Student: The target is the C-terminal domain of a Pseudoclavibacter siderophore-interacting protein. Its sequence is: MSIEYSASAWHPSRSRRFMIAGDESDLAVIQLMLSALPDRSHGMVFVEYDAERTEPAPIHCPPRVSIHWLPMQPGPDGHGRALARAIDLWREEFLTAPDFDDPSEFRVWIGCAACPVVAALNREIEAQIQPL

The starting minibinder is: PPSLPERRFARFVRVLLFVYRLNAEEGDNDPERIFERAIRLLAEMAADSDSANNPFFAFAGYLFTPEGLEALRSEFRAAVELDRQ

Backbone model:
Amino acid sequence: MSIEYSASAWHPSRSRRFMIAGDESDLAVIQLMLSALPDRSHGMVFVEYDAERTEPAPIHCPPRVSIHWLPMQPGPDGHGRALARAIDLWREEFLTAPDFDDPSEFRVWIGCAACPVVAALNREIEAQIQPL
Amino acid sequence: PPSLPERRFARFVRVLLFVYRLNAEEGDNDPERIFERAIRLLAEMAADSDSANNPFFAFAGYLFTPEGLEALRSEFRAAVELDRQ
């Protein structure tokens, strides 16, 4: 699955955009954040889920928010890998490309904190977008 | 090392700050109103029986003591003040 299909939709809004990423253990906090956001909020949400055991749950969100459900990779080391890949592709499209928007125009919340690869990505991205 | 409630406080303050920043960009920059709305939403979600087994809501029992709420409010307000600098 590619997340690139939404890249042109991120350009050229003047409103700050957000990205939220998490796994099934983060669903309650993700729903809380989305319910507390303004109706005009726009951004992307990535949720990794175990497609062999569950189906995507409904998430209530503002109209300009897109929800992207990511099937967990199979195997004992699969947890967090699909999420990490999606986060990294998002970063490449929106934060590190030299001709894209100013990184300070994004707000990011990344859960899945038990996965070391995702936790490391979170630290890197927070350093890239933190205001002066 | 920080206790389990302190780690969950820090995580939830990070959630509140994320919500605050996005609301402030749309002109709603009252941190007390944001805090009150988030606590109301948390209480509504914790009352839902389908949400009762979520580890995030296990924290809610401590949070809904007067001491827990005041501690969280104080840490959130401090984080907002630091963010404004």

Where is the site?

Tutor: It spans the target's helix around Leu32 and Met33 and neighboring strands bearing Phe18, Ile20 and Trp109. Every structure and outcome here is computed, not measured.

Student: What happens when the binder's first helix has Phe18 changed to Leu?

Tutor: Predicted binding is far weaker. The ring packs against the target's Phe18, Ile20, Met33, Arg107, Val108 and Trp109. Leucine keeps only Arg107, apparently leaving this largely hydrophobic pocket underfilled.

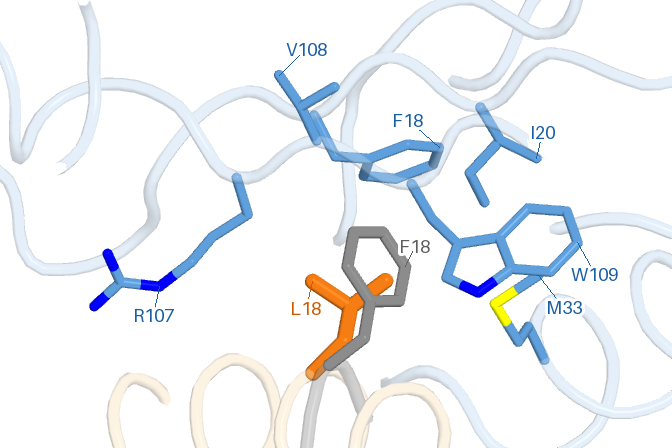
Binder Phe18 to Leu near target Ile20, Met33 and Trp109, with the old side chain gray, the new orange and target residues blue. Each close-up shows one of several predicted models, with close polar atoms joined by dashes; a bond that most other predictions lack is treated as absent in the text.

Student: And Leu82 to Arg, in the fourth helix?

Tutor: Predicted binding is about the same. Neither side chain makes steady contact with the target.

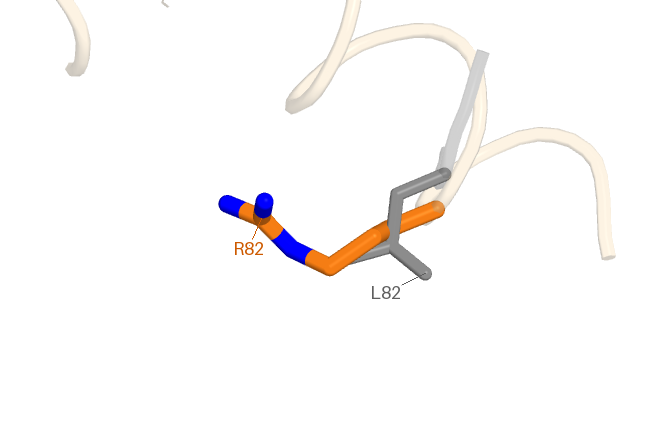
Binder Leu82 to Arg, with no target residue close enough to draw.

Student: What about Glu26 to Val, in the first helix?

Tutor: The calculation is indifferent. Both residues rest against the target's Pro38, so the charge seems dispensable.

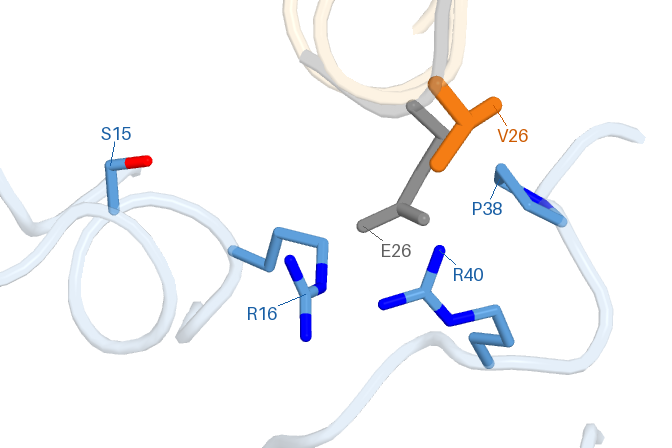
Binder Glu26 to Val near target Arg16, Pro38 and Arg40.

Student: Suppose Phe18 to Val comes with Arg37 to Trp, in the second helix?

Tutor: Predicted binding hardly changes. The binder shifts, and valine touches only the target's Met33 and Leu132. Tryptophan trades arginine's hydrogen bond to the backbone of target Ala36 for packing on Leu32, Ser35 and Ala36. That may offset the lost ring, but the effects can't be separated.

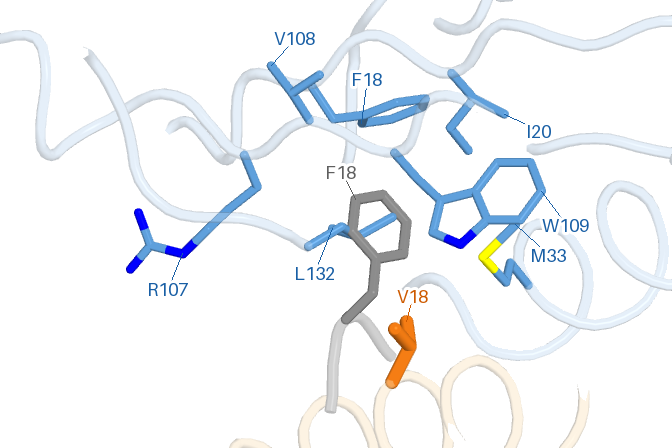
Binder Phe18 to Val near target Met33, Trp109 and Leu132.

Student: How does Phe18 to Asp fare?

Tutor: It is heavily disfavored by the calculation, and no reliable bound arrangement emerges. Burying a small, charged side chain in the ring's hydrophobic pocket is probably costly.

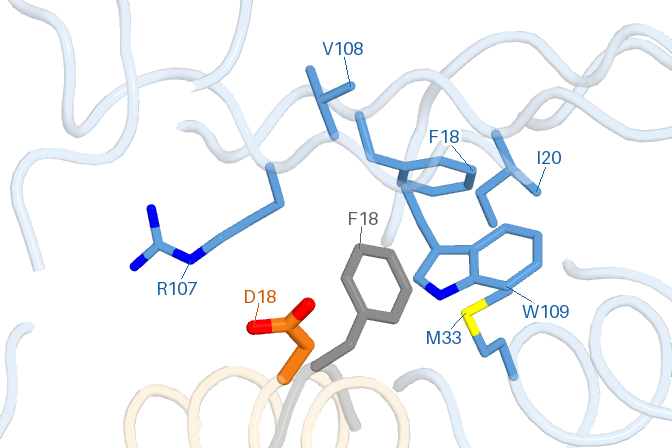
Binder Phe18 to Asp near target Ile20, Met33 and Trp109.

Student: And Arg37 to Val?

Tutor: Predicted binding holds steady. Valine only grazes the target's Ala36 and loses the backbone hydrogen bond, while binder Leu42 picks up target Leu32. That bond appears optional.

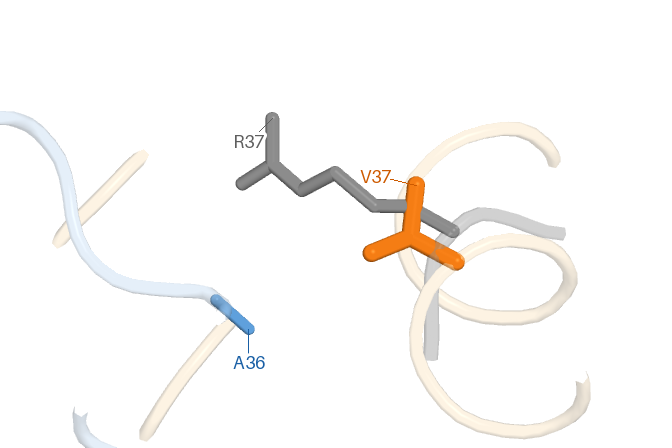
Binder Arg37 to Val beside target Ala36.

Student: What does Phe12 to Val do in the first helix?

Tutor: Predicted binding is weaker. Phenylalanine leans on the target's Leu32, whereas valine, perhaps too short, has no lasting target contact.

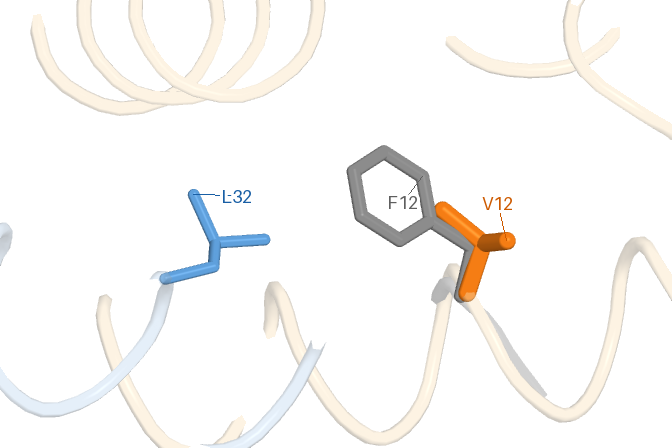
Binder Phe12 to Val beside target Leu32.

Student: What about Phe12 to Leu with Glu25 to Asp, in the same helix?

Tutor: The pair is favored by the calculation and becomes the best design so far. Leucine just brushes the target's Leu32. Aspartate keeps glutamate's packing on target Arg16 and salt bridge to Arg107, but loses the bridge to Arg16. These reduced contacts don't explain the gain, and neither mutation can take sole credit.

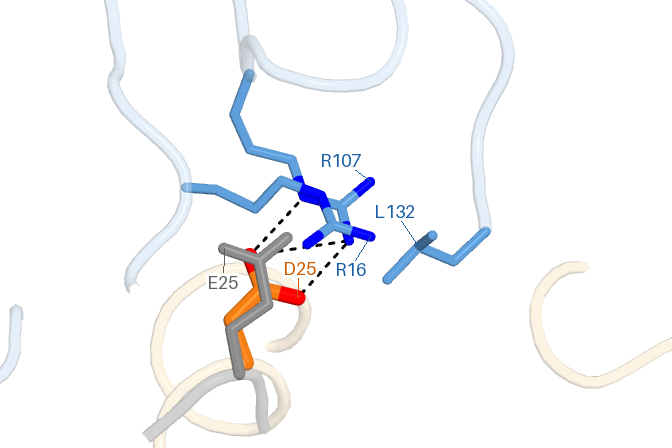
Binder Glu25 to Asp near target Arg16, Arg107 and Leu132.

Student: On that design, what does Met45 to Ile do in the second helix?

Tutor: It makes little difference to the prediction. Both hydrophobic side chains cover the target's Ala28, Gln31 and Leu32.

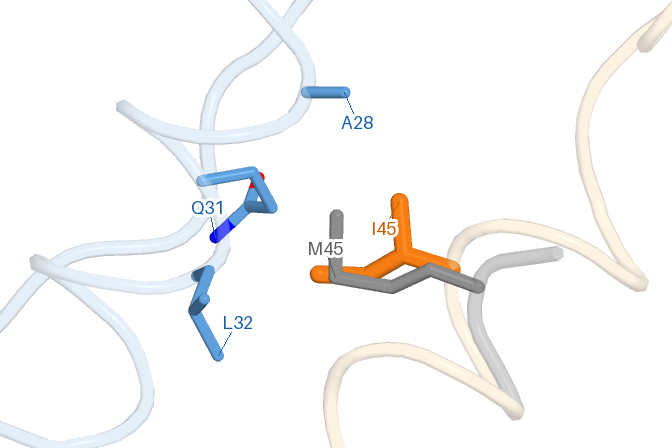
Binder Met45 to Ile against target Ala28, Gln31 and Leu32.

Student: And Phe18 to Tyr?

Tutor: Predicted binding is much weaker. Tyrosine retains most of the pocket contacts and hydrogen-bonds to the backbone of target Arg107, but loses the target's Phe18. Binder Arg21 also slips off Arg107. The pocket may accommodate the added hydroxyl poorly.

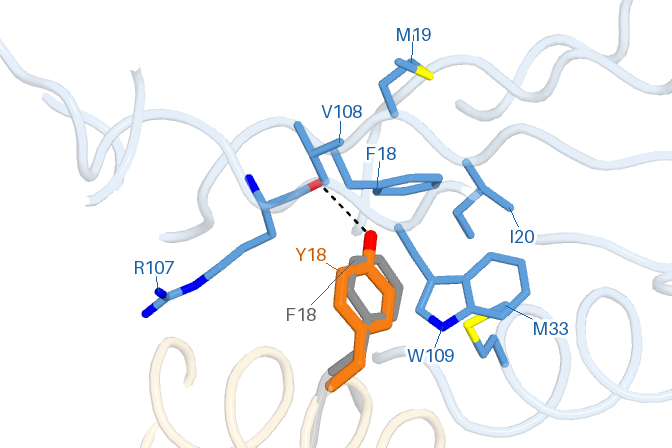
Binder Phe18 to Tyr near target Phe18, Arg107 and Trp109.

Student: What if Phe18 to Tyr accompanies Leu41 to Phe, in the second helix?

Tutor: The calculation strongly disfavors that too. Tyrosine sits as before. Phe41 keeps leucine's contacts with target Leu32 and Ser35 but exchanges Ala36 for Gln31, and binder Phe57 leaves target Ala28. Tyrosine alone already causes a large drop, so Phe41's effect is unclear.

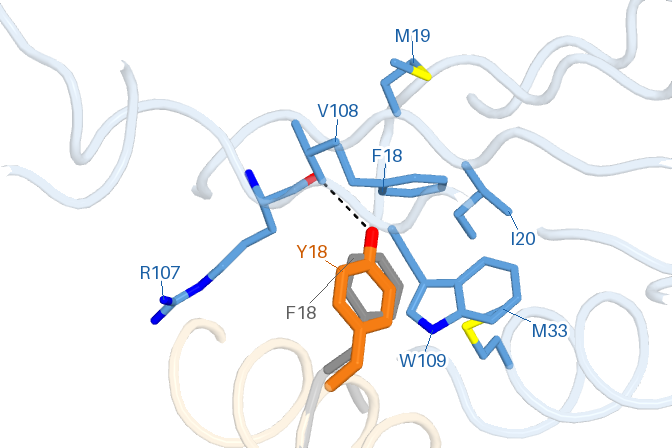
Binder Phe18 to Tyr near target Ile20, Met33 and Arg107.

Student: How about Arg37 to Lys?

Tutor: Predicted binding stays level. Here arginine hydrogen-bonds to the backbone of target Ser35 and Ala36. Lysine, also long and positive, keeps the bond and packing at Ala36.

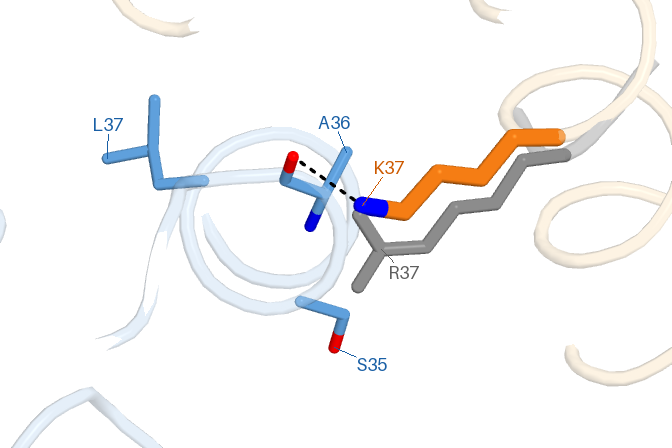
Binder Arg37 to Lys near target Ser35, Ala36 and Leu37.

Student: And Arg14 to Tyr with Val19 to Ile, both in the first helix?

Tutor: The calculation shows no real preference. Tyrosine packs on the target's Trp109 as arginine does, but hydrogen-bonds to Glu126 instead of the Ile110 backbone. Isoleucine preserves valine's hydrophobic contacts with target Met33 and Ala36.

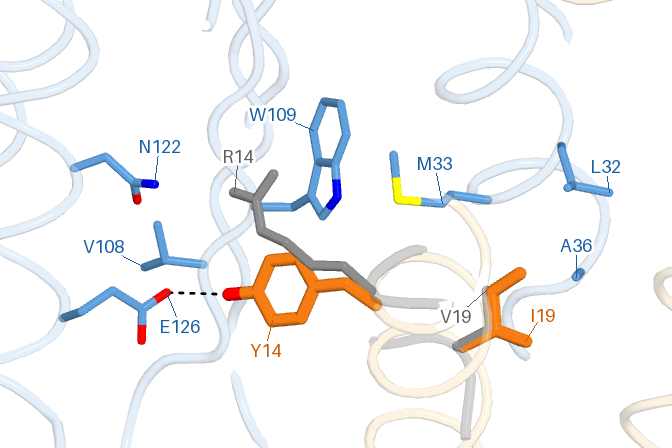
Binder Arg14 to Tyr and Val19 to Ile near target Met33, Ala36, Trp109 and Glu126.

Student: What comes of Val15 to Pro, in that helix?

Tutor: Predicted binding is stronger, making this the best design so far. Proline meets the same target residues as valine: Val29, Met33 and Trp109. Its compact ring might fit more snugly or adjust the helix, but the contacts don't reveal why.

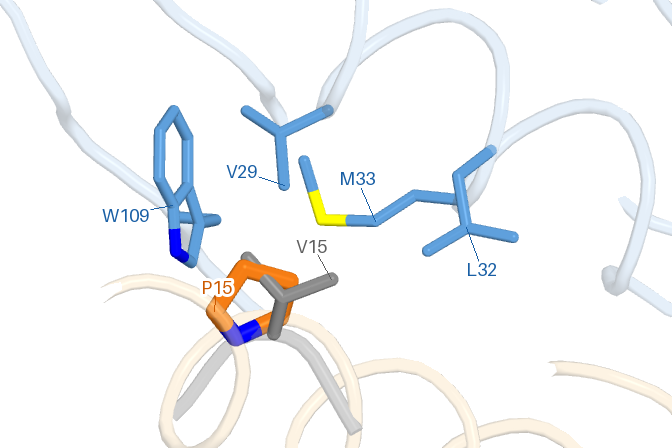
Binder Val15 to Pro against target Val29, Met33 and Trp109.

Student: With proline in place, what about Arg14 to Lys?

Tutor: Predicted binding is essentially unchanged. Lysine gives up the packing on target Trp109 and the bond to Ile110 but keeps the salt bridge to Glu126. Tyrosine also reaches Glu126, so a polar link there may suffice.

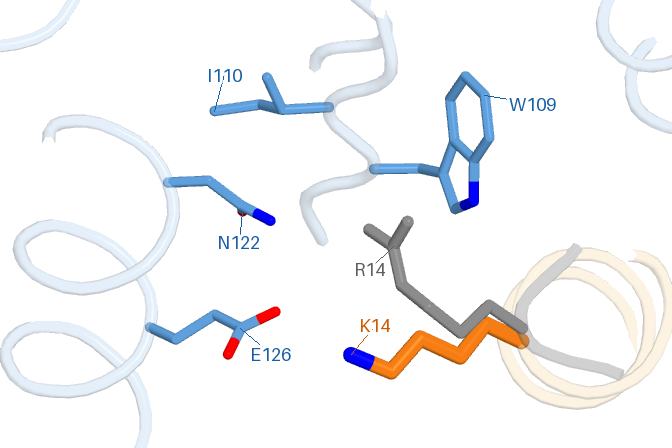
Binder Arg14 to Lys near target Trp109, Ile110 and Glu126.

Student: And Val19 to Tyr with Ala24 to Pro, in the first helix?

Tutor: Predicted binding is far weaker. Tyrosine keeps the target's Ala36 but swaps Met33 for Leu32, while position 24 has no steady target contact either way. The binder moves, pulling its Arg21 and Leu22 off target Arg107. Tyrosine's bulk, proline disrupting the helix, or both could be responsible.

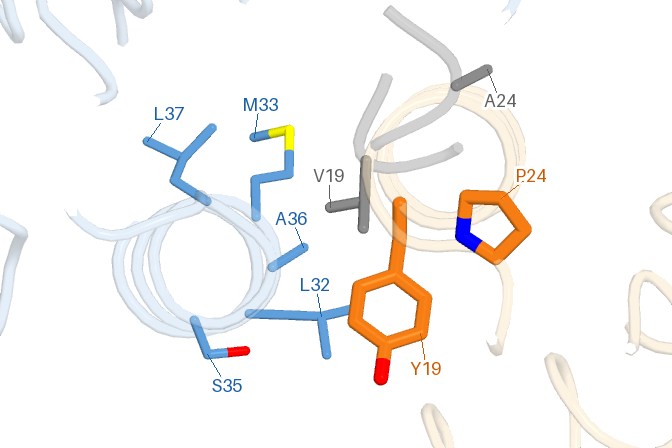
Binder Val19 to Tyr and Ala24 to Pro, with target Leu32, Met33 and Ala36.

Student: What does Arg37 to His do?

Tutor: The prediction scarcely moves. Histidine loses arginine's bond to the backbone of target Ser35 and only skims Ser35 and Ala36, again suggesting a tolerant position.

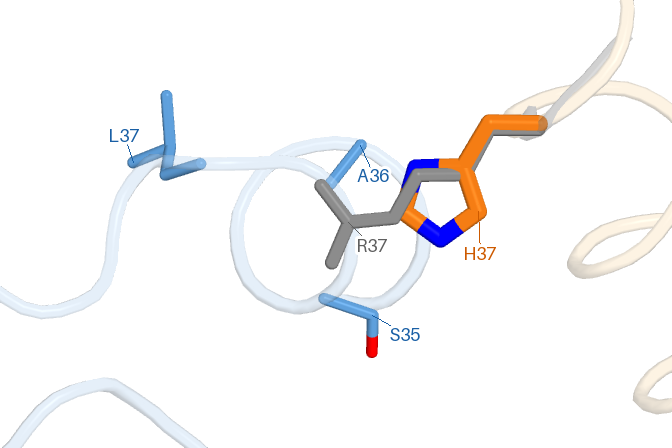
Binder Arg37 to His near target Ser35 and Ala36.

Student: And Ile39 to Leu, in the second helix?

Tutor: It is favored by the calculation and joins the best design so far. Neither residue steadily touches the target, so contacts offer no explanation. Leucine generally suits helices better and might stabilize the binder itself.

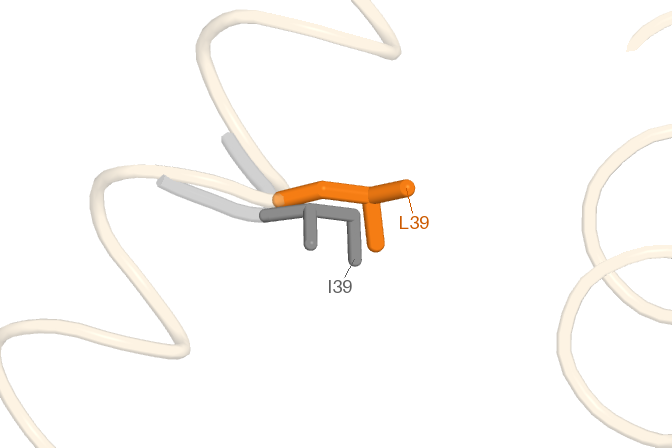
Binder Ile39 to Leu, with no target residue close enough to draw.

Student: How does Leu22 to Met fare in the first helix?

Tutor: Predicted binding is weaker. Both pack on the target's Phe18, Leu37 and Arg107, which leaves the drop unexplained. Flexible methionine may fit less firmly than branched leucine.

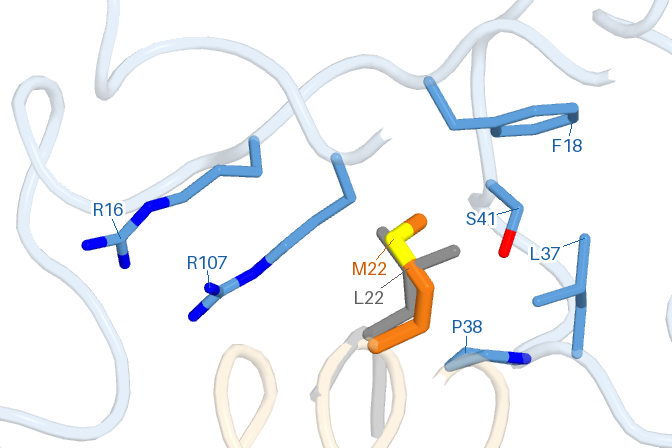
Binder Leu22 to Met near target Phe18, Leu37 and Arg107.

Student: Which design is best overall?

Tutor: The one carrying Phe12 to Leu, Val15 to Pro, Glu25 to Asp and Ile39 to Leu. Its predicted binding is far stronger than the starting design's, with a confidently modelled interface. Its sequence is: PPSLPERRFARLVRPLLFVYRLNADEGDNDPERIFERALRLLAEMAADSDSANNPFFAFAGYLFTPEGLEALRSEFRAAVELDRQ

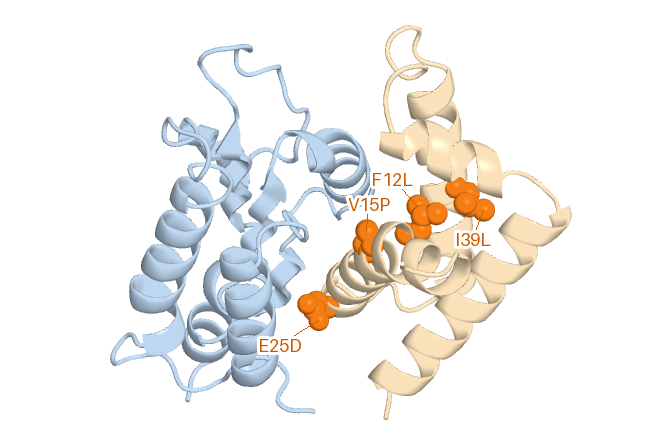
The final complex, with the target pale blue, the binder pale orange and changed side chains as orange spheres.

Student: So what does this target want from a binder?

Tutor: The predictions favor a hydrophobic face on the first helix, centered on Phe18 in the pocket by target Ile20, Met33 and Trp109. Around it they favor compact Pro15, valine or isoleucine at 19, and Leu22. At the edges, position 14 can make a polar link to target Glu126, Asn23 bonds to the backbone of target Ala36, and acidic Asp25 pairs with target Arg107. The binder's hydrophobic Leu41, Leu42, Met45, Phe56 and Phe57 cover the target's helix, and leucine is preferred at 39, off the interface. Binder positions 26, 37 and 82 appear tolerant.

The calculation argues against leucine, aspartate or tyrosine at 18, where valine breaks even only alongside Trp37 in a shifted pose. It also disfavors valine at 12, methionine at 22, and tyrosine at 19 combined with proline at 24.